Reshaping a minibinder against Clostridium MntR

The surface this binder covers runs from the N-terminus of the target, along a helix where glycines sit among leucines and a methionine, and over to a second helical stretch bearing glutamates and a histidine. The target is the transcriptional regulator MntR from Clostridium sp. HMP27, possibly just one domain of it. Structures and outcomes here are all predictions, with no measured affinities behind them.

Target sequence: MLTEEGKQMGGLLLTRHNIIESFLKLISPKGDVLEQTEKIEHALTPETIKNLNYFLDFLNKNPDIANKYNKYLMDKDM

Starting binder, 81 residues: MSDKEFDAKEIVRLLVEAMDNGDKDAVQILIDEILKSPIRLLRVMRLLFEQVEKSDDPNNKGLYKAFELSVGIYKKYFPNQ

The binder docks mainly through helices 3 and 4. Each mutant is compared with the parent sequence, meaning the best design so far. Target residues are labelled as such, and all others belong to the binder.

Were the binder to take on Lys4Leu, Phe67Tyr, Glu68Asp and Asn80Thr, the predicted result would be a loss of binding. The mutant has no reliable pose. In the parent, Phe67 rests on target Leu2, Gly6 and Gly10, while Glu68 hydrogen-bonds to target Thr3. A hydroxyl may fit poorly at 67, or the shorter aspartate may fall short of the threonine.

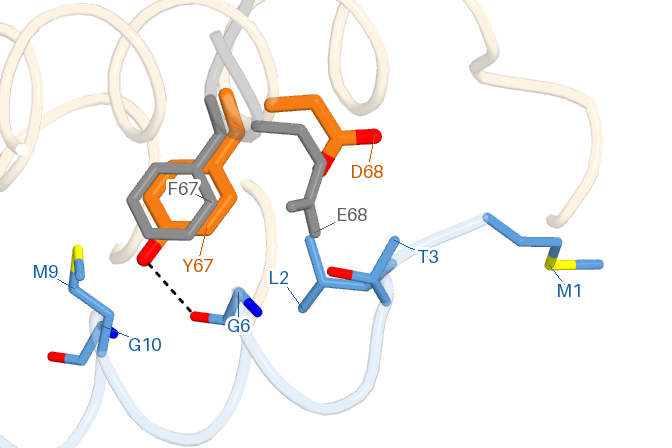
Phe67Tyr and Glu68Asp near target Leu2, Thr3, Gly6 and Gly10, with old side chains gray, new ones orange and target residues blue. Here and below, any dashes link polar atoms that lie close in one sampled model; the description keeps to bonds found in a majority of the models.

As far as predicted binding goes, Val52Arg, Tyr64His, Glu68Ser and Val71Met are detrimental. The original residues at 52, 64 and 68 all touch target Leu2, and Val71 touches target Met9. No dependable complex emerges, perhaps because the leucine's neighbours become more polar or shorter.

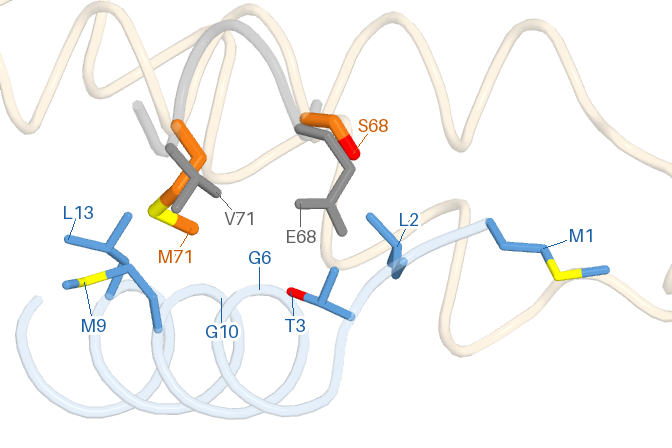
Val71Met and Glu68Ser near target Leu2, Thr3 and Met9.

With Lys4Val, Leu42Met, Arg46Phe and Tyr74Leu in place, the binder is expected to underperform the parent sequence. Its placement becomes uncertain. Arg46 on helix 3 normally hydrogen-bonds to target His17 and forms a salt bridge with target Glu38. Phenylalanine can do neither, making it a reasonable suspect.

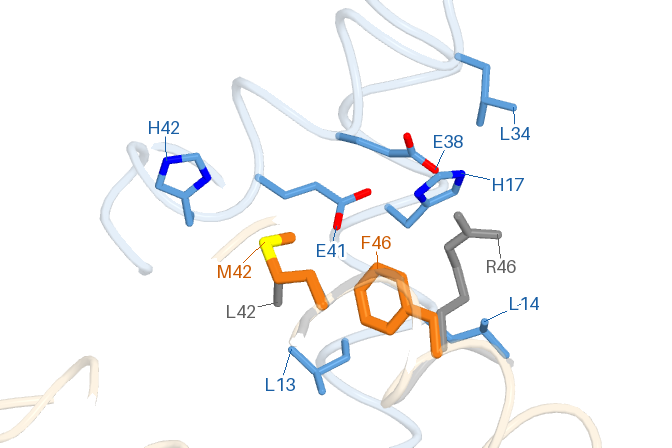
Arg46Phe and Leu42Met, overlaid on the parent's pose, near target His17, Glu38, Glu41 and His42.

Predicted binding after Val12Ile, Leu42Ser, Met45Phe and Val71Ala improves greatly. Met45 on helix 3 reaches only target Leu13, whereas Phe45 covers target Met9, Gly10 and Leu13. Glycine has no side chain, so it leaves a shallow surface that a flat ring can lie against. Ser42 only grazes target Glu41 and His42, where leucine sat firmly, and Ala71 eases off target Met9. Residue 12 makes no lasting contact either way.

Nearby, Arg46 gains target Leu13, Phe49 trades target Leu2 for Lys7, and Lys75 gains target Met9, although Tyr64 and Phe67 give up some packing. My reading is that smaller residues at 42 and 71 let the new ring settle in, but no swap is tested alone. All four carry forward into the new parent sequence.

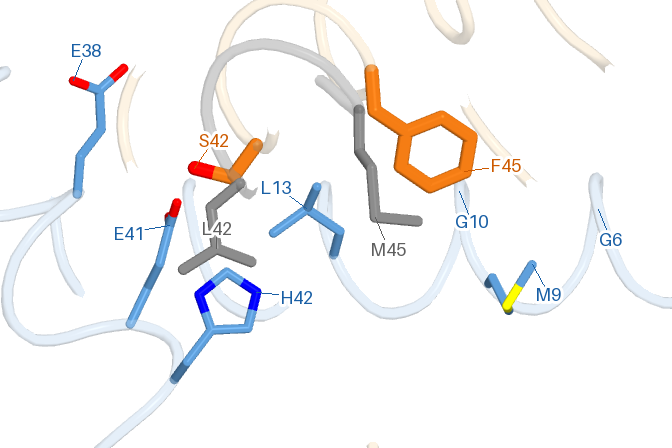
Met45Phe and Leu42Ser near target Met9, Gly10, Leu13, Glu41 and His42.

Were Ser42Thr, Phe49His, Tyr74Gln and Gln81Asp introduced, the result would be a large predicted loss of binding. In the parent, Phe49 spans target Lys7, Gly10, Gly11 and Leu14, and Tyr74 touches target Leu13 while hydrogen-bonding to target Arg16 and His42. Smaller, more polar replacements probably cover these patches poorly, and the model finds no convincing arrangement.

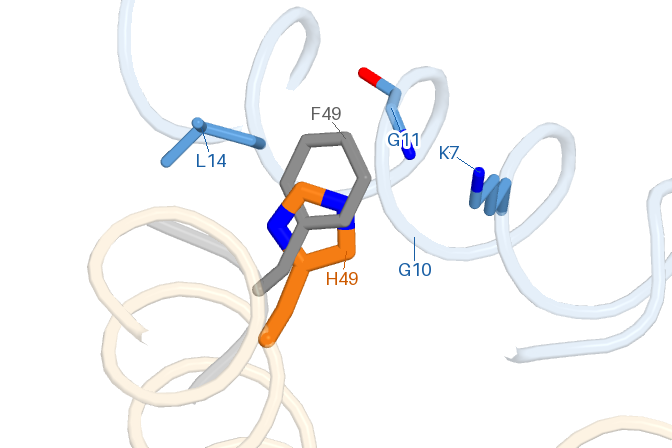
Phe49His near target Lys7, Gly10, Gly11 and Leu14.

For predicted binding, Phe45Tyr, Arg46Met, Phe49Glu and Glu68Phe are highly detrimental. No trustworthy pose remains, and there are several plausible causes. Methionine cannot pair with target Glu38, glutamate brings a charge to the patch around target Gly10 and Gly11, and phenylalanine cannot hydrogen-bond to target Thr3.

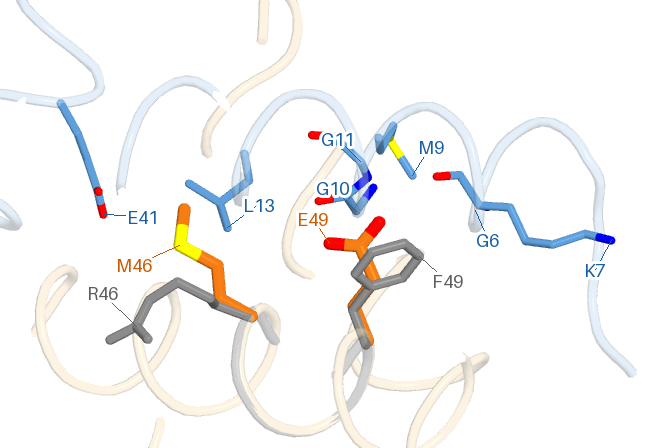
Arg46Met and Phe49Glu, overlaid on the parent's pose, near target Gly10, Gly11 and Leu13.

With Lys4Tyr, Phe45Tyr, Phe49His and Lys75Arg in place, the binder is predicted to fall far behind the parent sequence. Arginine could in principle keep the salt bridge from position 75 to target Glu5. I would look first at the two rings over target Gly10, which both become more polar, though the docking is too uncertain to check.

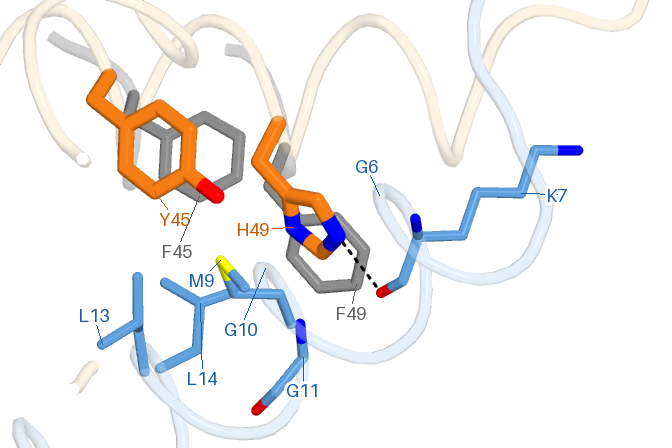
Phe49His and Phe45Tyr near target Met9, Gly10, Gly11, Leu13 and Leu14.

Modelled binding after Ser42Thr, Phe45His, Glu53Lys and Ala71Leu deteriorates sharply. His45 keeps target Leu13 but loses Met9 and Gly10. Thr42 now presses on target Leu13 and His42, Leu71 presses on target Glu5 and Met9, and Lys53 brushes target Leu14. Meanwhile Glu68 loses its hydrogen bond to the backbone of target Thr3. Extra bulk at 42 and 71 apparently fails to make up for lost coverage, and may even prop the helices away.

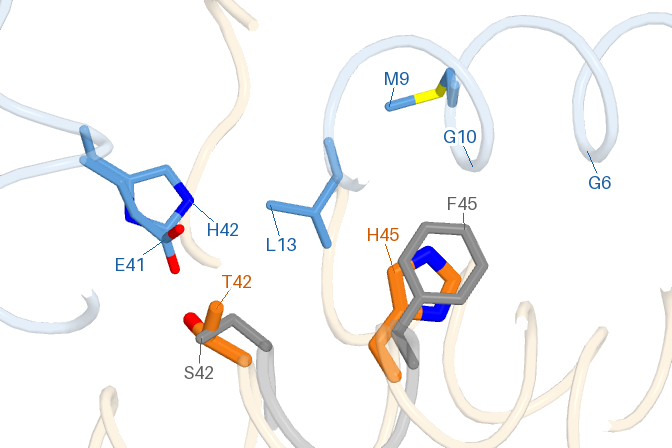
Phe45His and Ser42Thr near target Met9, Gly10, Leu13 and His42.

If the binder took on Lys4Met, Ile39Val, Phe45Tyr and Ala71Val, the predicted loss of binding would be large. Tyr45 keeps the ring's contacts and adds a hydrogen bond to the backbone of target Gly6. Val39 still touches target Glu38 and Lys39, and Val71 sits against target Gly6 and Met9. However, Phe49 loses target Leu14, and residue 4 loses its backbone hydrogen bond to target Glu35. The added hydroxyl and bulk may be nudging helix 3 out of place.

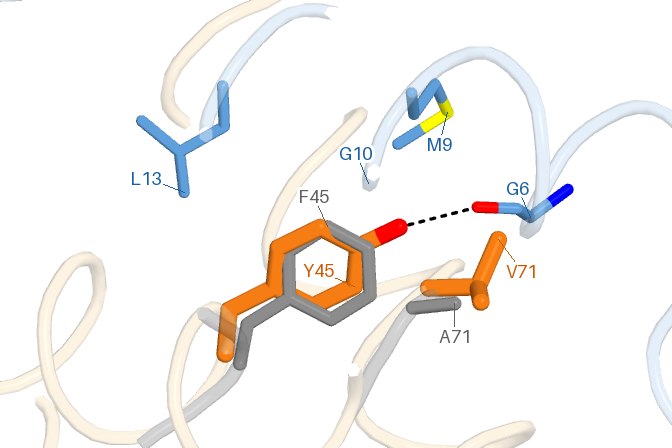
Phe45Tyr and Ala71Val near target Gly6, Met9, Gly10 and Leu13.

As far as binding goes, Lys4Glu, Lys24Gly, Phe45Tyr and Phe49Tyr are predicted to be strongly detrimental. Both tyrosines retain their predecessors' packing, and Tyr45 hydrogen-bonds to the backbone at target Gly6 and Gly10, so the ring contacts don't explain it. Glu4 puts a negative charge beside target Glu35, and Gly24, away from the interface, could loosen helix 2. Still, every mutant with Tyr45 fares badly, hinting that burying its hydroxyl costs more than the hydrogen bonds repay.

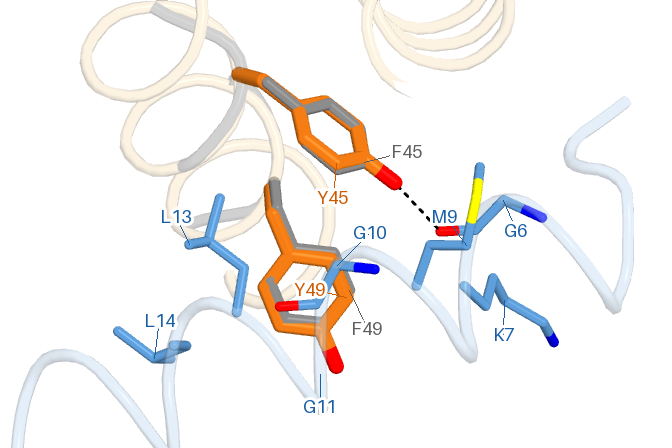
Phe45Tyr and Phe49Tyr near target Gly6, Gly10, Gly11 and Leu14.

With Arg43His, Arg46Tyr, Glu68Asn and Ala71Glu in place, the binder is expected to do far worse than the parent sequence. It has no well-defined pose. Both arginines that pair with target Glu38 are gone, and a carboxylate arrives near target Gly6 and Met9, where it is probably unwelcome.

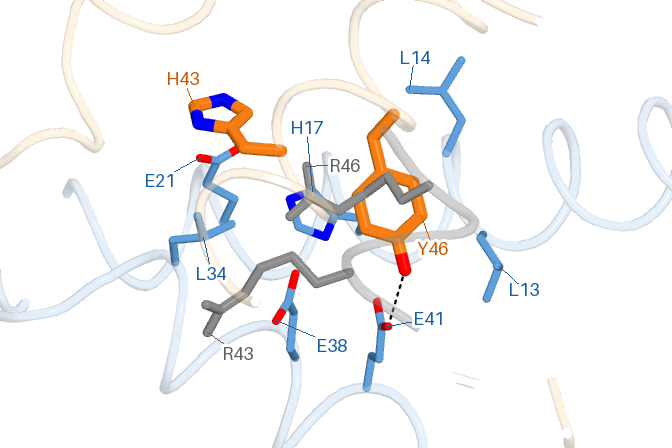
Arg46Tyr and Arg43His near target Leu14, His17 and Glu38.

Computed binding after Ile39Leu, Ser42Ala, Arg43Asn and Tyr74Ile deteriorates badly. The first two swaps are chemically mild, but Asn43 cannot form a salt bridge with target Glu38, and Ile74 has no hydroxyl for target Arg16 or His42. Those losses may be why no stable placement is found.

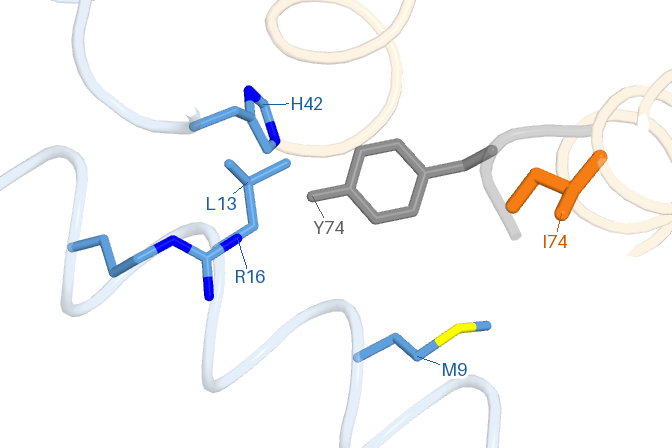
Tyr74Ile, overlaid on the parent's pose, near target Leu13, Arg16 and His42.

Were the binder given Arg46Val, Glu53Met, Glu68Leu and Lys75Leu, a major loss of binding would be expected. Position 53 has no regular partner, but the other swaps remove side chains that bond to target His17, Glu38, Thr3 and Glu5. The pose becomes unreliable, suggesting that hydrophobic bulk cannot stand in for these polar links.

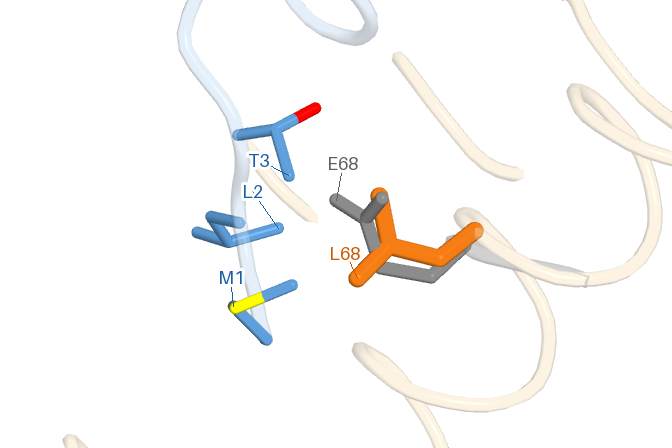
Glu68Leu, overlaid on the parent's pose, near target Met1, Leu2 and Thr3.

In terms of predicted binding, Asn21Asp, Ser42Glu, Arg46Phe and Ala71Arg are very detrimental. No credible complex is left to inspect. Residue 21 lies off the interface, but Glu42 would bring a like charge near target Glu41 just as the positive charge at 46 disappears. Arginine may also crowd the space that Ala71 occupies beside target Gly6.

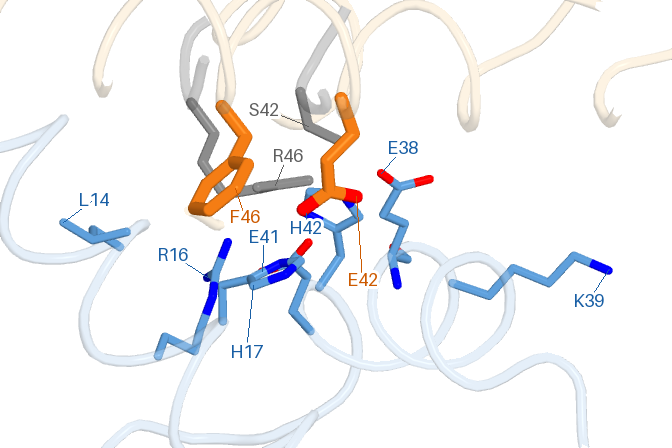
Arg46Phe and Ser42Glu near target His17, Glu38, Glu41 and His42.

With Asp3Asn, Arg43Asn, Phe45Trp and Phe49Ser in place, the binder is predicted to trail the parent sequence by a wide margin. Serine is too small to span target Lys7 through Leu14, tryptophan may be too large against target Gly10, and a salt bridge to target Glu38 is forfeited. With the docking unresolved, I can't separate these effects.

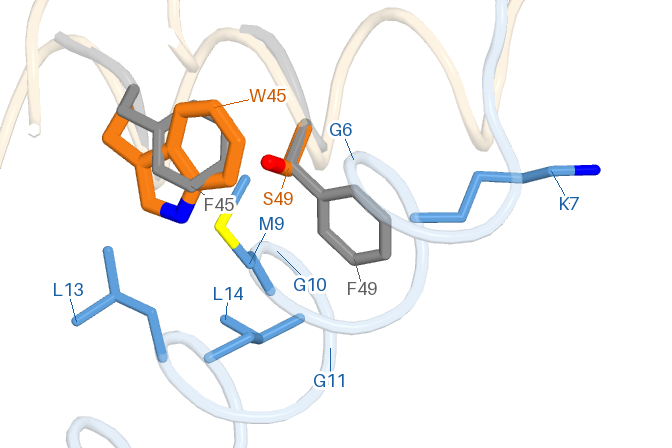
Phe49Ser and Phe45Trp, overlaid on the parent's pose, near target Lys7, Gly10, Gly11 and Leu14.

Predicted binding after Asp20Glu, Phe49Tyr, Glu50Met and Gln51Glu improves. Tyr49 covers the same target residues as phenylalanine, namely Lys7, Gly10, Gly11 and Leu14. Met50 touches target Leu14 as glutamate did, but offers it a nonpolar neighbour, which plausibly helps. Positions 20 and 51 make no consistent contact. Elsewhere, Phe67 gains target Lys7 and Lys75 gains target Met1, while Val52, Phe67 and Glu68 let go of target Leu2.

All four swaps join the parent sequence, with none individually proven. Tyr49 is evidently tolerated here, which shifts suspicion in the Lys4Glu mutant toward its other swaps.

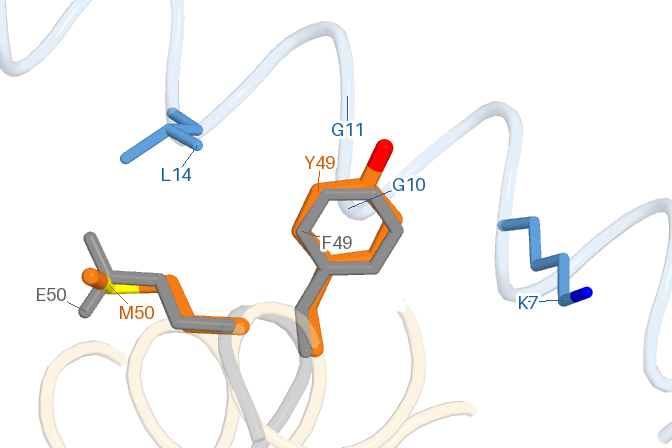
Phe49Tyr and Glu50Met near target Lys7, Gly10, Gly11 and Leu14.

Were the binder to take on Met50Tyr, Glu68Asn, Phe78Gln and Gln81Glu, the modelled result would be a steep loss of binding. Tyr50 no longer holds target Leu14. Asn68 hydrogen-bonds to the backbone of target Met1 and Thr3 but loses glutamate's packing on the threonine. In the binder's tail, Gln78 and Glu81 only skim target His42, and the hydrogen bond from 81 to its backbone disappears. Contacts with target Leu2 return, apparently without offsetting these losses.

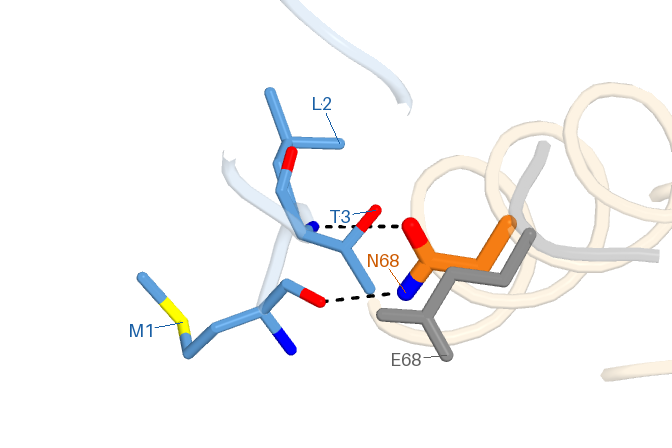
Glu68Asn near target Met1, Leu2 and Thr3.

As far as predicted binding goes, Arg43Lys, Phe45Asn, Phe67His and Ala71Leu are severely detrimental. The pose is again uncertain. Lys43 keeps the charge, so the likelier problems are losing the ring over target Met9, Gly10 and Leu13, putting a more polar ring against target Thr3, Gly6 and Lys7, and enlarging position 71.

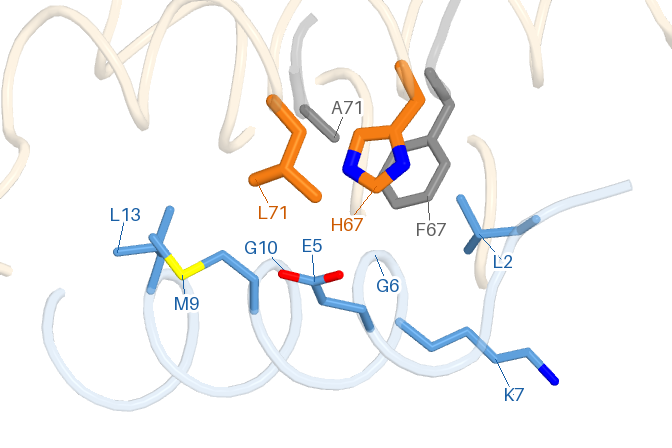
Ala71Leu and Phe67His near target Gly6, Lys7 and Met9.

The best design overall carries Val12Ile, Asp20Glu, Leu42Ser, Met45Phe, Phe49Tyr, Glu50Met, Gln51Glu and Val71Ala. It is predicted to bind far better than the starting binder, with a confidently modelled interface.

Final sequence: MSDKEFDAKEIIRLLVEAMENGDKDAVQILIDEILKSPIRLSRVFRLLYMEVEKSDDPNNKGLYKAFELSAGIYKKYFPNQ

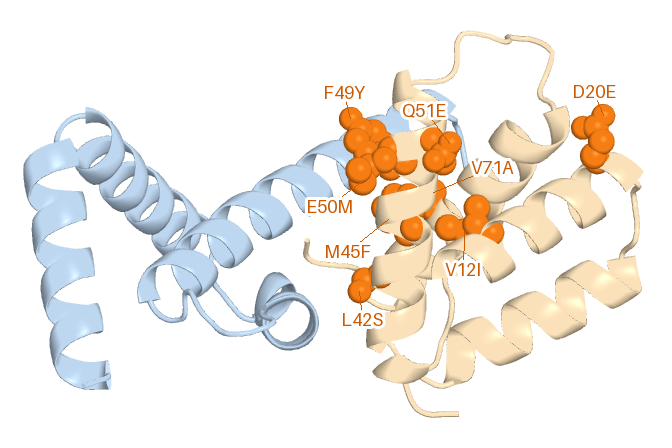
The whole final complex, with the target pale blue, the binder pale orange and side chains that differ from the start as orange spheres.

So what does this target want? Since the swaps come in groups, each preference is an inference. The predictions favor aromatic rings along the target's glycine-bearing helix: phenylalanine at binder positions 45 and 67, and tyrosine or phenylalanine at 49. Beside them, they favor small residues at 42 and 71 and methionine at 50 against target Leu14.

Around that core, they favor keeping Arg43 and Arg46 for target Glu38, with Arg46 also bonding to target His17, plus Glu68 for target Thr3 and Lys75 for target Glu5. Ile39 rests on target Glu38 and Lys39, while Tyr74, Phe78 and Gln81 gather around target His42. They disfavor polar or oversized replacements at 45, small or charged ones at 49, added bulk at 42 and 71, acids beside the target's glutamates, and trading the polar links for hydrophobic side chains.